# Nanobody mutations against a Bacillales rRNA methyltransferase

A largely helical surface that mixes aliphatic side chains with carboxylates and amides poses a chemical problem: a binder must cover the nonpolar parts while compensating any polar group it takes out of water. Here that surface belongs to an rRNA methyltransferase from Bacillales, possibly a single domain of it, and the binder is a nanobody (VHH).

Target sequence: MWIKGNGRLISITDESRVKFRTNISKSILDQLNKLAIENNTHVNYLIESGLVAVLSEGFISYNKELRPKDRVQYKTTYDKDLLENVKQFAKQHGLFINDVIEYSVKHINLENIKNSAYRNRVE

Starting nanobody: EVQLVESGGRLVRTGGSLRLSCAASGFSLSDYAMGWFRQAPGKEREVVAAILRSGSITWHADFVKGRFTISRDNAKNTVYLQMNSLKPEDTAVYYCAAGDARKGFIWRENYAYWGQGTQVTVSS

A model of the two together, with the target as the first chain:
Amino acid sequence: MWIKGNGRLISITDESRVKFRTNISKSILDQLNKLAIENNTHVNYLIESGLVAVLSEGFISYNKELRPKDRVQYKTTYDKDLLENVKQFAKQHGLFINDVIEYSVKHINLENIKNSAYRNRVE
Amino acid sequence: EVQLVESGGRLVRTGGSLRLSCAASGFSLSDYAMGWFRQAPGKEREVVAAILRSGSITWHADFVKGRFTISRDNAKNTVYLQMNSLKPEDTAVYYCAAGDARKGFIWRENYAYWGQGTQVTVSS
Repeated sequence: MWIKGNGRLISITDESRVKFRTNISKSILDQLNKLAIENNTHVNYLIESGLVAVLSEGFISYNKELRPKDRVQYKTTYDKDLLENVKQFAKQHGLFINDVIEYSVKHINLENIKNSAYRNRVE
Repeated sequence: EVQLVESGGRLVRTGGSLRLSCAASGFSLSDYAMGWFRQAPGKEREVVAAILRSGSITWHADFVKGRFTISRDNAKNTVYLQMNSLKPEDTAVYYCAAGDARKGFIWRENYAYWGQGTQVTVSS
């Protein structure tokens, strides 16, 4: 969000968001980057959409044998409340948080995605 | 005493708009995920929308996407449902509820506090 003050624009950071770093499959990140461009949005908003879908059901069927071997560092912002819920959800299921993030990609709902205009408003 | 009170339900014409409010007393909504549910005569109570504690993360059922918007104002201890492009199929008693998102927030069994409901009727 931009606020005019004393003749200049001032950006206000959304305090409900937190930075979080984890390791995510490079292949999945590449797919998410393409999808973000195609839908005028950002990778973190796509991930959040998928995470909300997984949390809404309260269920995950994850195969630890199929964990990707191409994980790379990925740092971005997430809603603080959502991230807290995802951490507890992962713990409850004996999973790492990046397992849940990667699983959630197939549950992304593009019709509910925050777009680039939303991000410019709050970040 | 812990209480959720819905308001704003009334008769509206097809294509109309309506805003429901749900005010909490005796506890802080800021500690809960909130949901709107609805129940038509002879049907099970179904989830319409949900919102996490901060208000920035929302979920809407497919049958209301693009038409309904859940929001919350934690300072006023209130949650809202903006309903646009109303259809006769939206006729129901609408309930607000407070619960714990960590157990799955589309399931009515995971909500501990419920309001008494407000009637929404959409005429042809």

All structures and binding effects are computed predictions, with no experimental measurement behind them. Numbering is sequential along each chain and follows no antibody scheme. Each mutant is built on and compared with the incumbent, the best design so far.

## 1. p.Ile57Pro

Binder Ile57, in CDR2, rests against target Val52, Asp79 and Leu82. Placed in the starting design, p.Ile57Pro shifts predicted binding unfavorably. The mutant has no reliable pose, so its contacts are unknown. Proline may distort the backbone or cover this patch less well.

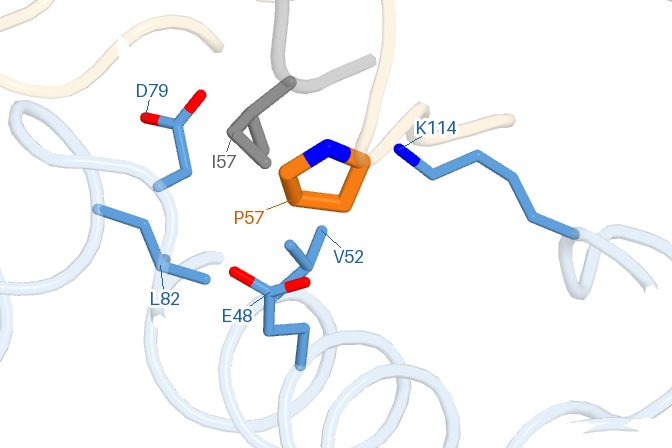
The p.Ile57Pro site, with the old side chain gray, the new one orange, and target residues including Val52, Asp79 and Leu82 blue. Each close-up shows one of several predicted models, with close polar atoms joined by dashes; the discussion ignores those that don't recur across predictions.

## 2. p.Leu52Ser

Binder Leu52, in CDR2, lies against target Leu82. For the p.Leu52Ser mutant, predicted affinity declines. The nanobody cannot be placed with confidence, but a small hydroxyl side chain is probably a poor substitute in a leucine-to-leucine contact. The starting design remains the incumbent.

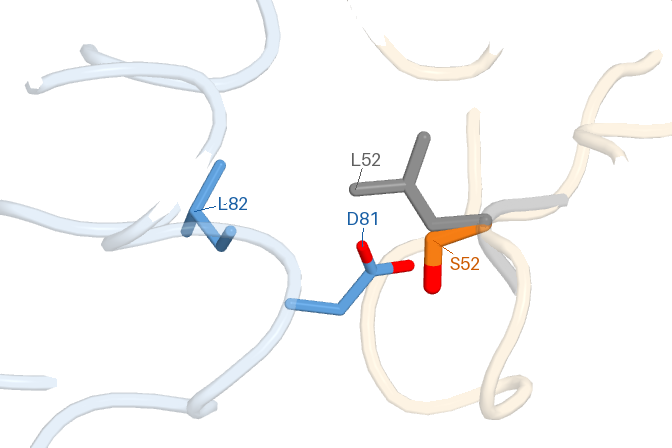
The p.Leu52Ser mutant laid onto the earlier pose, beside target Asp81 and Leu82.

## 3. p.Arg102Ser

Binder Arg102, in CDR3, leans on target Gln88. With p.Arg102Ser, the binder's modelled hold on the target tightens greatly, and this mutant becomes the incumbent. Ser102 hydrogen-bonds through its backbone to target Gln88. Shedding a long, charged side chain may let the loop's main chain settle against the helix.

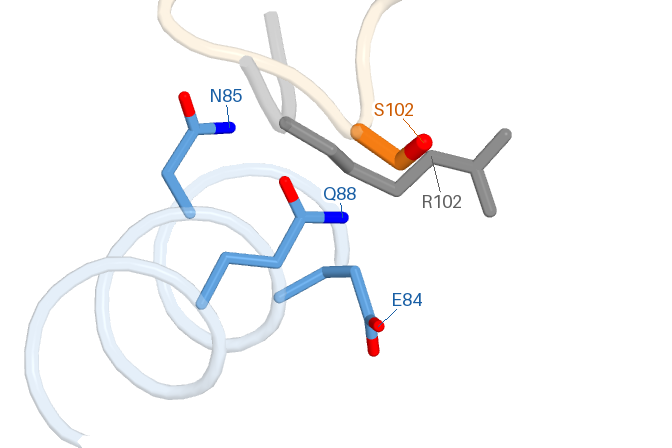
The p.Arg102Ser site, with the old binder laid onto the new pose near target Glu84, Asn85 and Gln88.

## 4. p.Trp107Gln

In the incumbent, CDR3 residue Trp107 touches target Gly58. Introducing p.Trp107Gln shifts predicted binding favorably, and the mutation is carried forward. Gln107 hydrogen-bonds to the backbone of target Glu57, while binder Ser54 and Ser56 gain hydrogen bonds to target Asp81 and Asp79, respectively. A flexible amide may suit this loop better than a bulky indole, although tryptophan also reaches that backbone in the starting design.

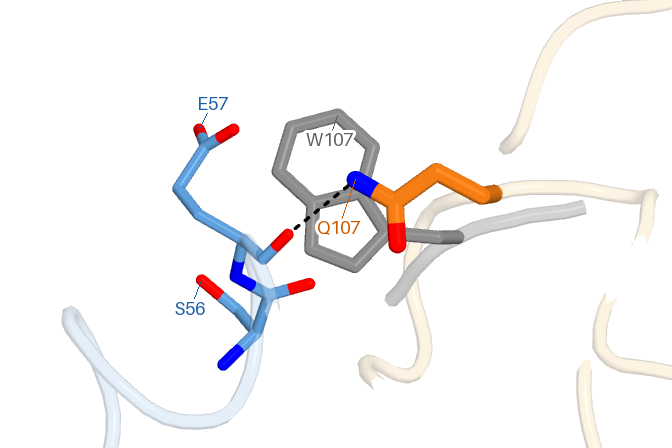
The p.Trp107Gln site, with the old binder laid onto the new pose near target Ser56 and Glu57.

## 5. p.Ser102Pro

Binder Ser102 now contacts target Asn85 and Gln88, hydrogen-bonding to target Gln92 and, through its backbone, to Asn85. For the p.Ser102Pro mutant, computed affinity declines, so serine stays. Pro102 keeps only the Gln88 contact. Binder Phe105 gains a main-chain bond with target Leu55, but CDR2 loses packing on target Asp81 and Leu82 and a salt bridge to Glu84. Proline's rigid ring and missing amide hydrogen plausibly disturb how the binder sits.

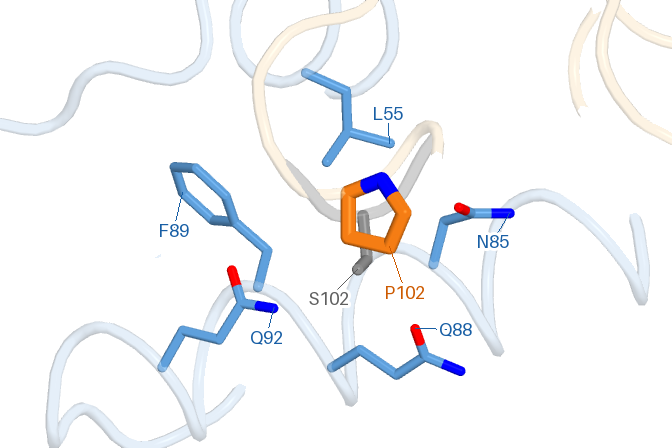
The p.Ser102Pro site among target residues including Asn85, Gln88 and Gln92.

## 6. p.Ser56His and p.Gly104Asn

Binder Ser56, in CDR2, hydrogen-bonds to target Asp79, while Gly104, in CDR3, only grazes target Leu55 through Gly58. With p.Ser56His and p.Gly104Asn, the predicted hold tightens, and both join the incumbent.

His56 has no persistent target contact, whereas Asn104 lies against target Leu55 and hydrogen-bonds to its backbone. The pose shifts: binder Ser54, Ile57 and Trp59 gain contacts with target Asp79, Glu48 and Val52, respectively, while some polar links, including the salt bridge to target Glu84, lapse. The new amide is a plausible contributor, but neither mutation is tested alone.

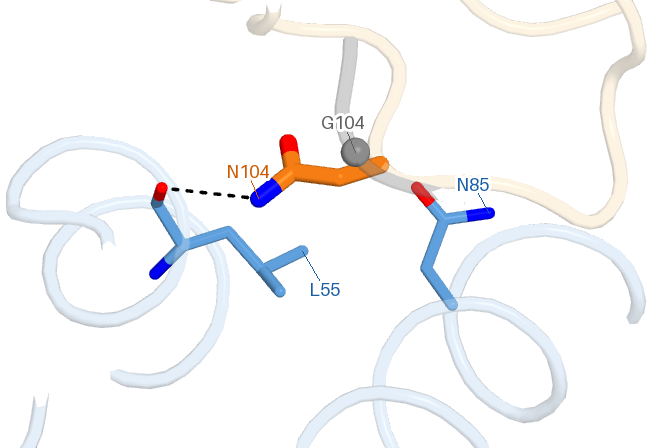
The p.Gly104Asn site, with the old binder laid onto the new pose near target Leu55 and Asn85.

## 7. p.Leu52Gln and p.Ser54Tyr

In CDR2, binder Leu52 covers target Asp81 and Leu82, and binder Ser54 hydrogen-bonds to target Asp79. Placed in the incumbent, p.Leu52Gln and p.Ser54Tyr shift predicted binding very unfavorably, and neither is kept. Gln52 touches target Asp81 and bonds to Asn85 but leaves Leu82. Tyr54 trades its predecessor's hydrogen bond for packing against target Ser16 and Asp81, and binder Arg53 loses its backbone bond to Asp81. Either mutation could be responsible.

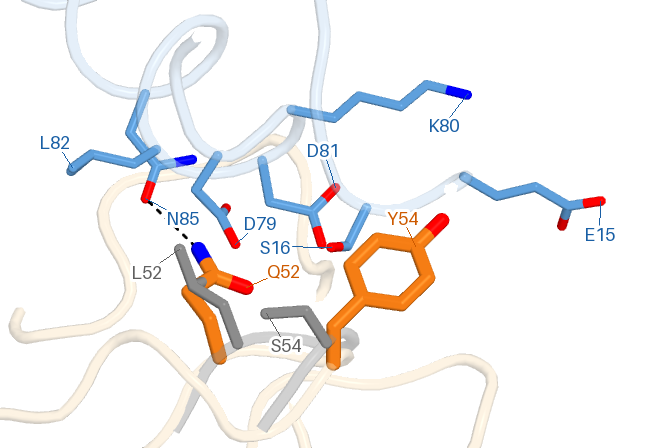
The p.Leu52Gln and p.Ser54Tyr sites, with target residues including Ser16, Asp79, Asp81, Leu82 and Asn85.

## 8. p.Thr58Val

Binder Thr58, in CDR2, only brushes target Val52. For the p.Thr58Val mutant, predicted affinity holds roughly steady, and the incumbent keeps threonine. Val58 makes the same marginal contact, so exchanging a hydroxyl for a methyl probably changes little that the target encounters.

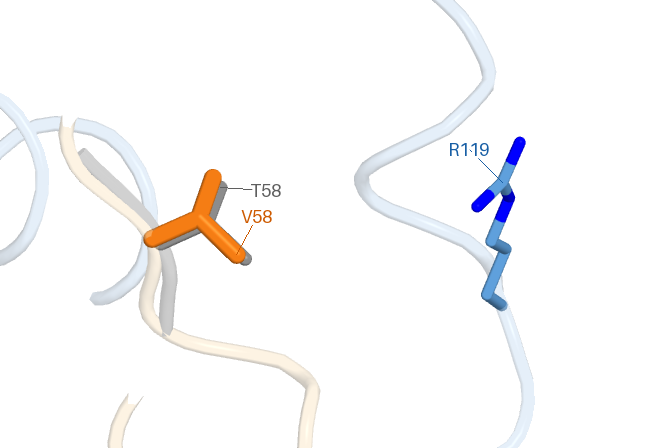
The p.Thr58Val site with target Arg119.

## 9. p.Asn104Arg

Binder Asn104 sits against target Leu55 and hydrogen-bonds to its backbone. With p.Asn104Arg, the modelled hold loosens, so asparagine stays. Arg104 preserves both interactions, and binder His56 gains a contact with target Tyr118. The contacts do not explain the decline, though ordering a long, charged side chain may carry a cost.

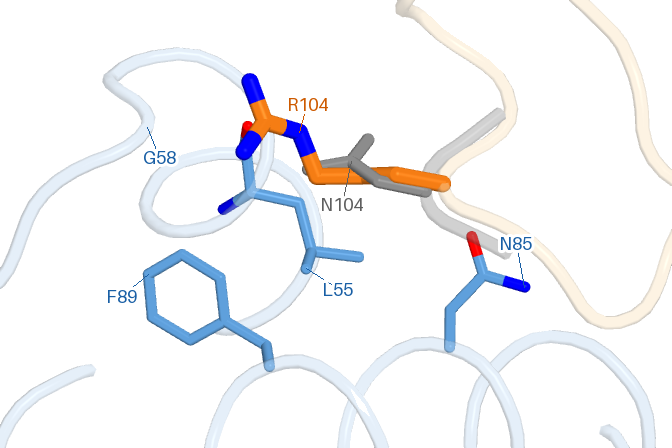
The p.Asn104Arg site with target Leu55, Gly58, Asn85 and Phe89.

## 10. p.Ile57Asn and p.Ala101His

Binder Ile57 now contacts target Glu48, Asp79 and Leu82, while the backbone of Ala101, in CDR3, hydrogen-bonds to target Asn85. Together, p.Ile57Asn and p.Ala101His shift computed binding very unfavorably, and both are dropped. Asn57 bonds to target Asp79 but gives up the packing. His101 keeps the backbone bond and also touches and bonds to target Asp81, which loses its bond to the binder's Arg53 backbone. Lost nonpolar cover, crowding near Asp81, or both may be the cause.

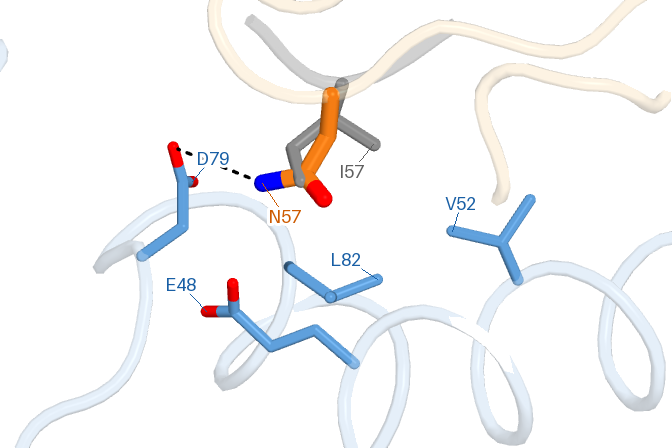
The p.Ile57Asn site with target Glu48, Val52, Asp79 and Leu82.

## 11. p.Ile57Pro in the current incumbent

Proline again replaces binder Ile57, which in this background lies against target Glu48, Asp79 and Leu82. For this p.Ile57Pro mutant, predicted affinity declines, and isoleucine stays. Pro57 still touches target Asp79 and Leu82 but swaps Glu48 for Val52, which binder Ile106 also reaches. Nonpolar contact alone therefore seems insufficient, and isoleucine's shape or unconstrained backbone probably matters too.

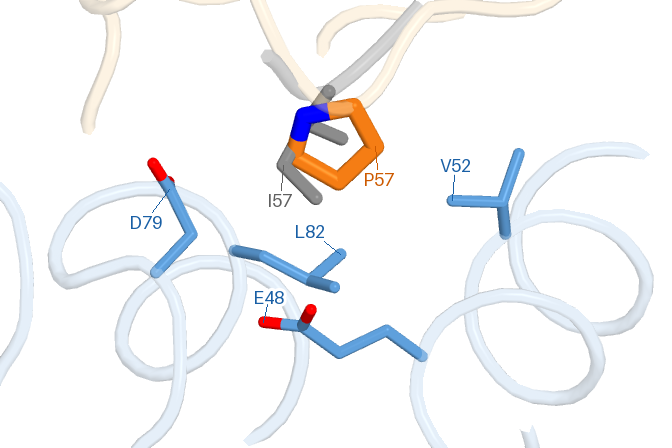
The p.Ile57Pro site with target Glu48, Val52, Asp79 and Leu82.

## 12. p.Leu52Asp

Binder Leu52 rests on target Asp81 and Leu82. With p.Leu52Asp, the predicted hold loosens sharply, and the incumbent stands. No trustworthy pose emerges. The likely penalty is that a carboxylate removes hydrophobic contact while bringing negative charge close to target Asp79 and Asp81.

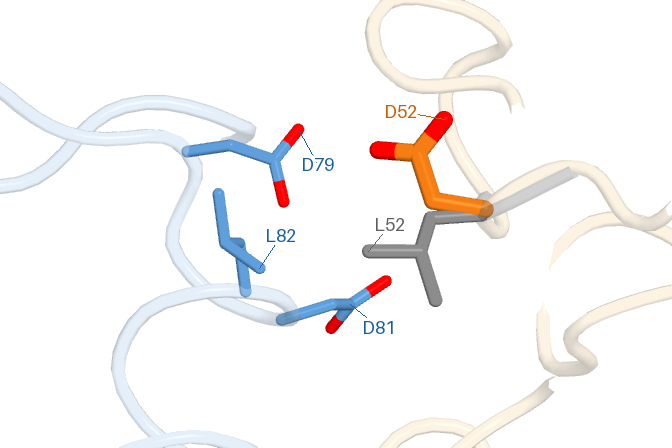
The p.Leu52Asp mutant laid onto the earlier pose, beside target Asp79, Asp81 and Leu82.

## 13. p.Arg53Ser and p.His56Asn

Binder Arg53, in CDR2, engages target Asp81 through packing, a salt bridge and a backbone hydrogen bond, while binder His56 has no lasting target partner. In the incumbent, p.Arg53Ser and p.His56Asn shift predicted binding very unfavorably, and neither is retained. Ser53 bonds to Asp81 through backbone and side chain but lacks the packing and charge pairing. Asn56 skims target Ser16. Losing the salt bridge is the likelier cause, though the paired mutations leave this unproven.

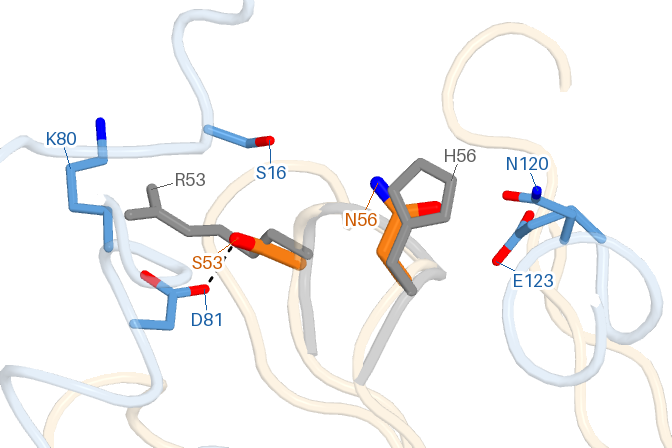
The p.Arg53Ser and p.His56Asn sites, with target residues including Ser16, Lys80 and Asp81.

## 14. p.Gly55Leu

Binder Gly55, in CDR2, makes no consistent contact with the target. For the p.Gly55Leu mutant, computed affinity declines steeply, so glycine stays. Leu55 finds no regular partner either, and binder Ser102 gains a backbone bond to target Asn85, so contacts do not account for the result. The CDR2 turn may need backbone angles that glycine adopts more easily.

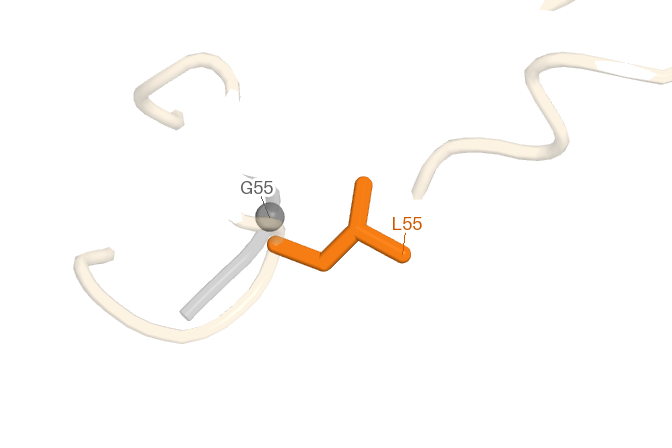
The p.Gly55Leu site, with no target residue near enough to draw.

## 15. p.Ala101Gly

Binder Ala101 hydrogen-bonds through its backbone to target Asn85. With p.Ala101Gly, the modelled hold loosens, and alanine is kept. Gly101 retains that bond and the backbone of binder Asn104 also reaches Asn85, but binder Arg53 loses its backbone bond to target Asp81. Alanine's methyl may steady the loop without crowding its neighbors.

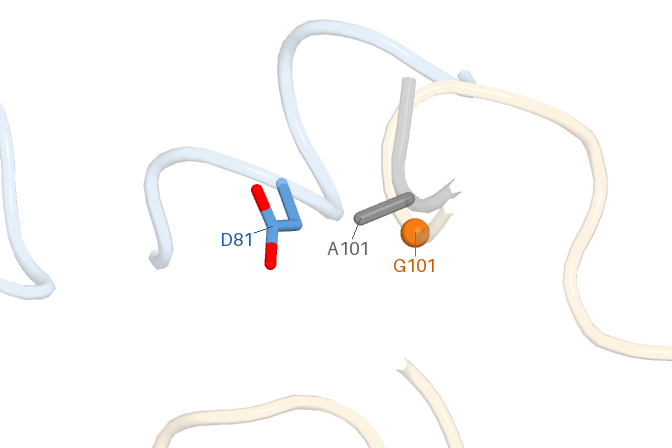
The p.Ala101Gly site with target Asp81.

## 16. p.Ile57Arg and p.Phe105Leu

Binder Ile57 covers target Glu48, Asp79 and Leu82, and the backbone of Phe105, in CDR3, bonds to target Asn85. Placed in the incumbent, p.Ile57Arg and p.Phe105Leu shift predicted binding very unfavorably, and both are discarded. The mutant's placement is too uncertain to assign contacts. Arginine may fit poorly against target Leu82 despite the nearby acids, or losing the aromatic ring may reshape CDR3; the effects cannot be separated.

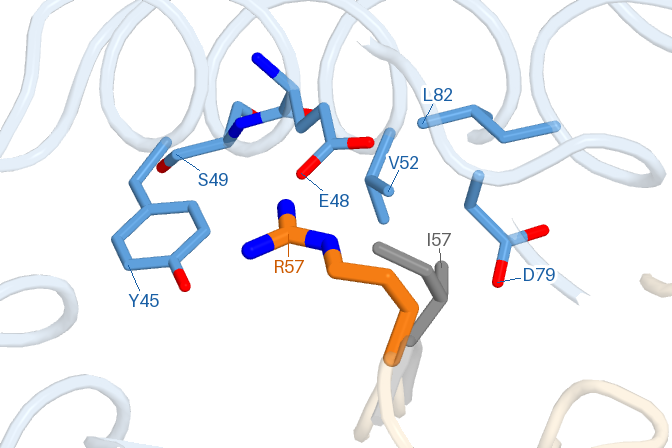
The p.Ile57Arg site, with the mutant laid onto the earlier pose near target residues including Glu48, Val52, Asp79 and Leu82.

## The resulting design

The best design overall is mutant 6, which carries p.Ser56His, p.Arg102Ser, p.Gly104Asn and p.Trp107Gln. It is predicted to bind far better than the starting nanobody, and its interface is modelled with confidence.

Final nanobody: EVQLVESGGRLVRTGGSLRLSCAASGFSLSDYAMGWFRQAPGKEREVVAAILRSGHITWHADFVKGRFTISRDNAKNTVYLQMNSLKPEDTAVYYCAAGDASKNFIQRENYAYWGQGTQVTVSS

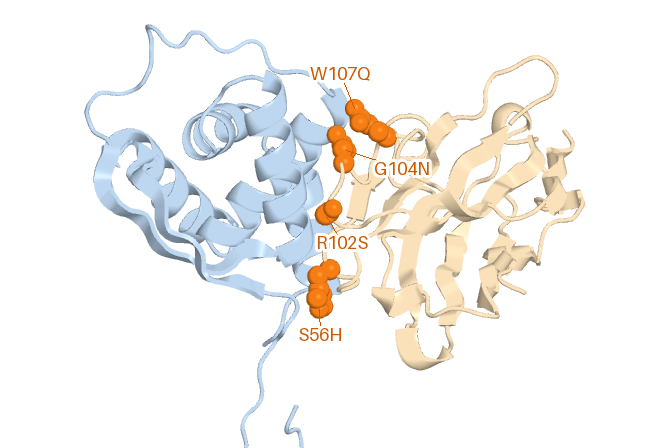
The whole final complex, with the target pale blue, the binder pale orange, and side chains that differ from the start as orange spheres.

## What this target wants from a binder

In CDR2, the predictions favor branched aliphatic side chains, Leu52 and Ile57, over target Leu82. Polar partners meet the neighboring acids: binder Arg53 forms a salt bridge with target Asp81, and binder Ser54 hydrogen-bonds to target Asp79, though both are varied only in paired mutants. Binder Trp59, never varied, covers target Val52 and Ser56. Glycine is favored at binder position 55, while position 58 accepts threonine or valine.

In CDR3, the main chain does much of the work. The backbones of binder Ala101, Lys103 and Phe105 bond to target Asn85, and that of binder Ser102 bonds to target Gln88. Binder Asn104 and Ile106 lie against target Leu55. The predictions favor small side chains, alanine at 101 and serine at 102, with neutral amides at 104 and 107.

On the binder, they disfavor polar or charged replacements at 52, and probably at 57, along with proline at 57 or 102, arginine at 102 or 104, leucine at 55 and glycine at 101. Designs that preserve the packing on target Leu82 and the salt bridge to target Asp81 are predicted to bind better than those that trade either for new hydrogen bonds.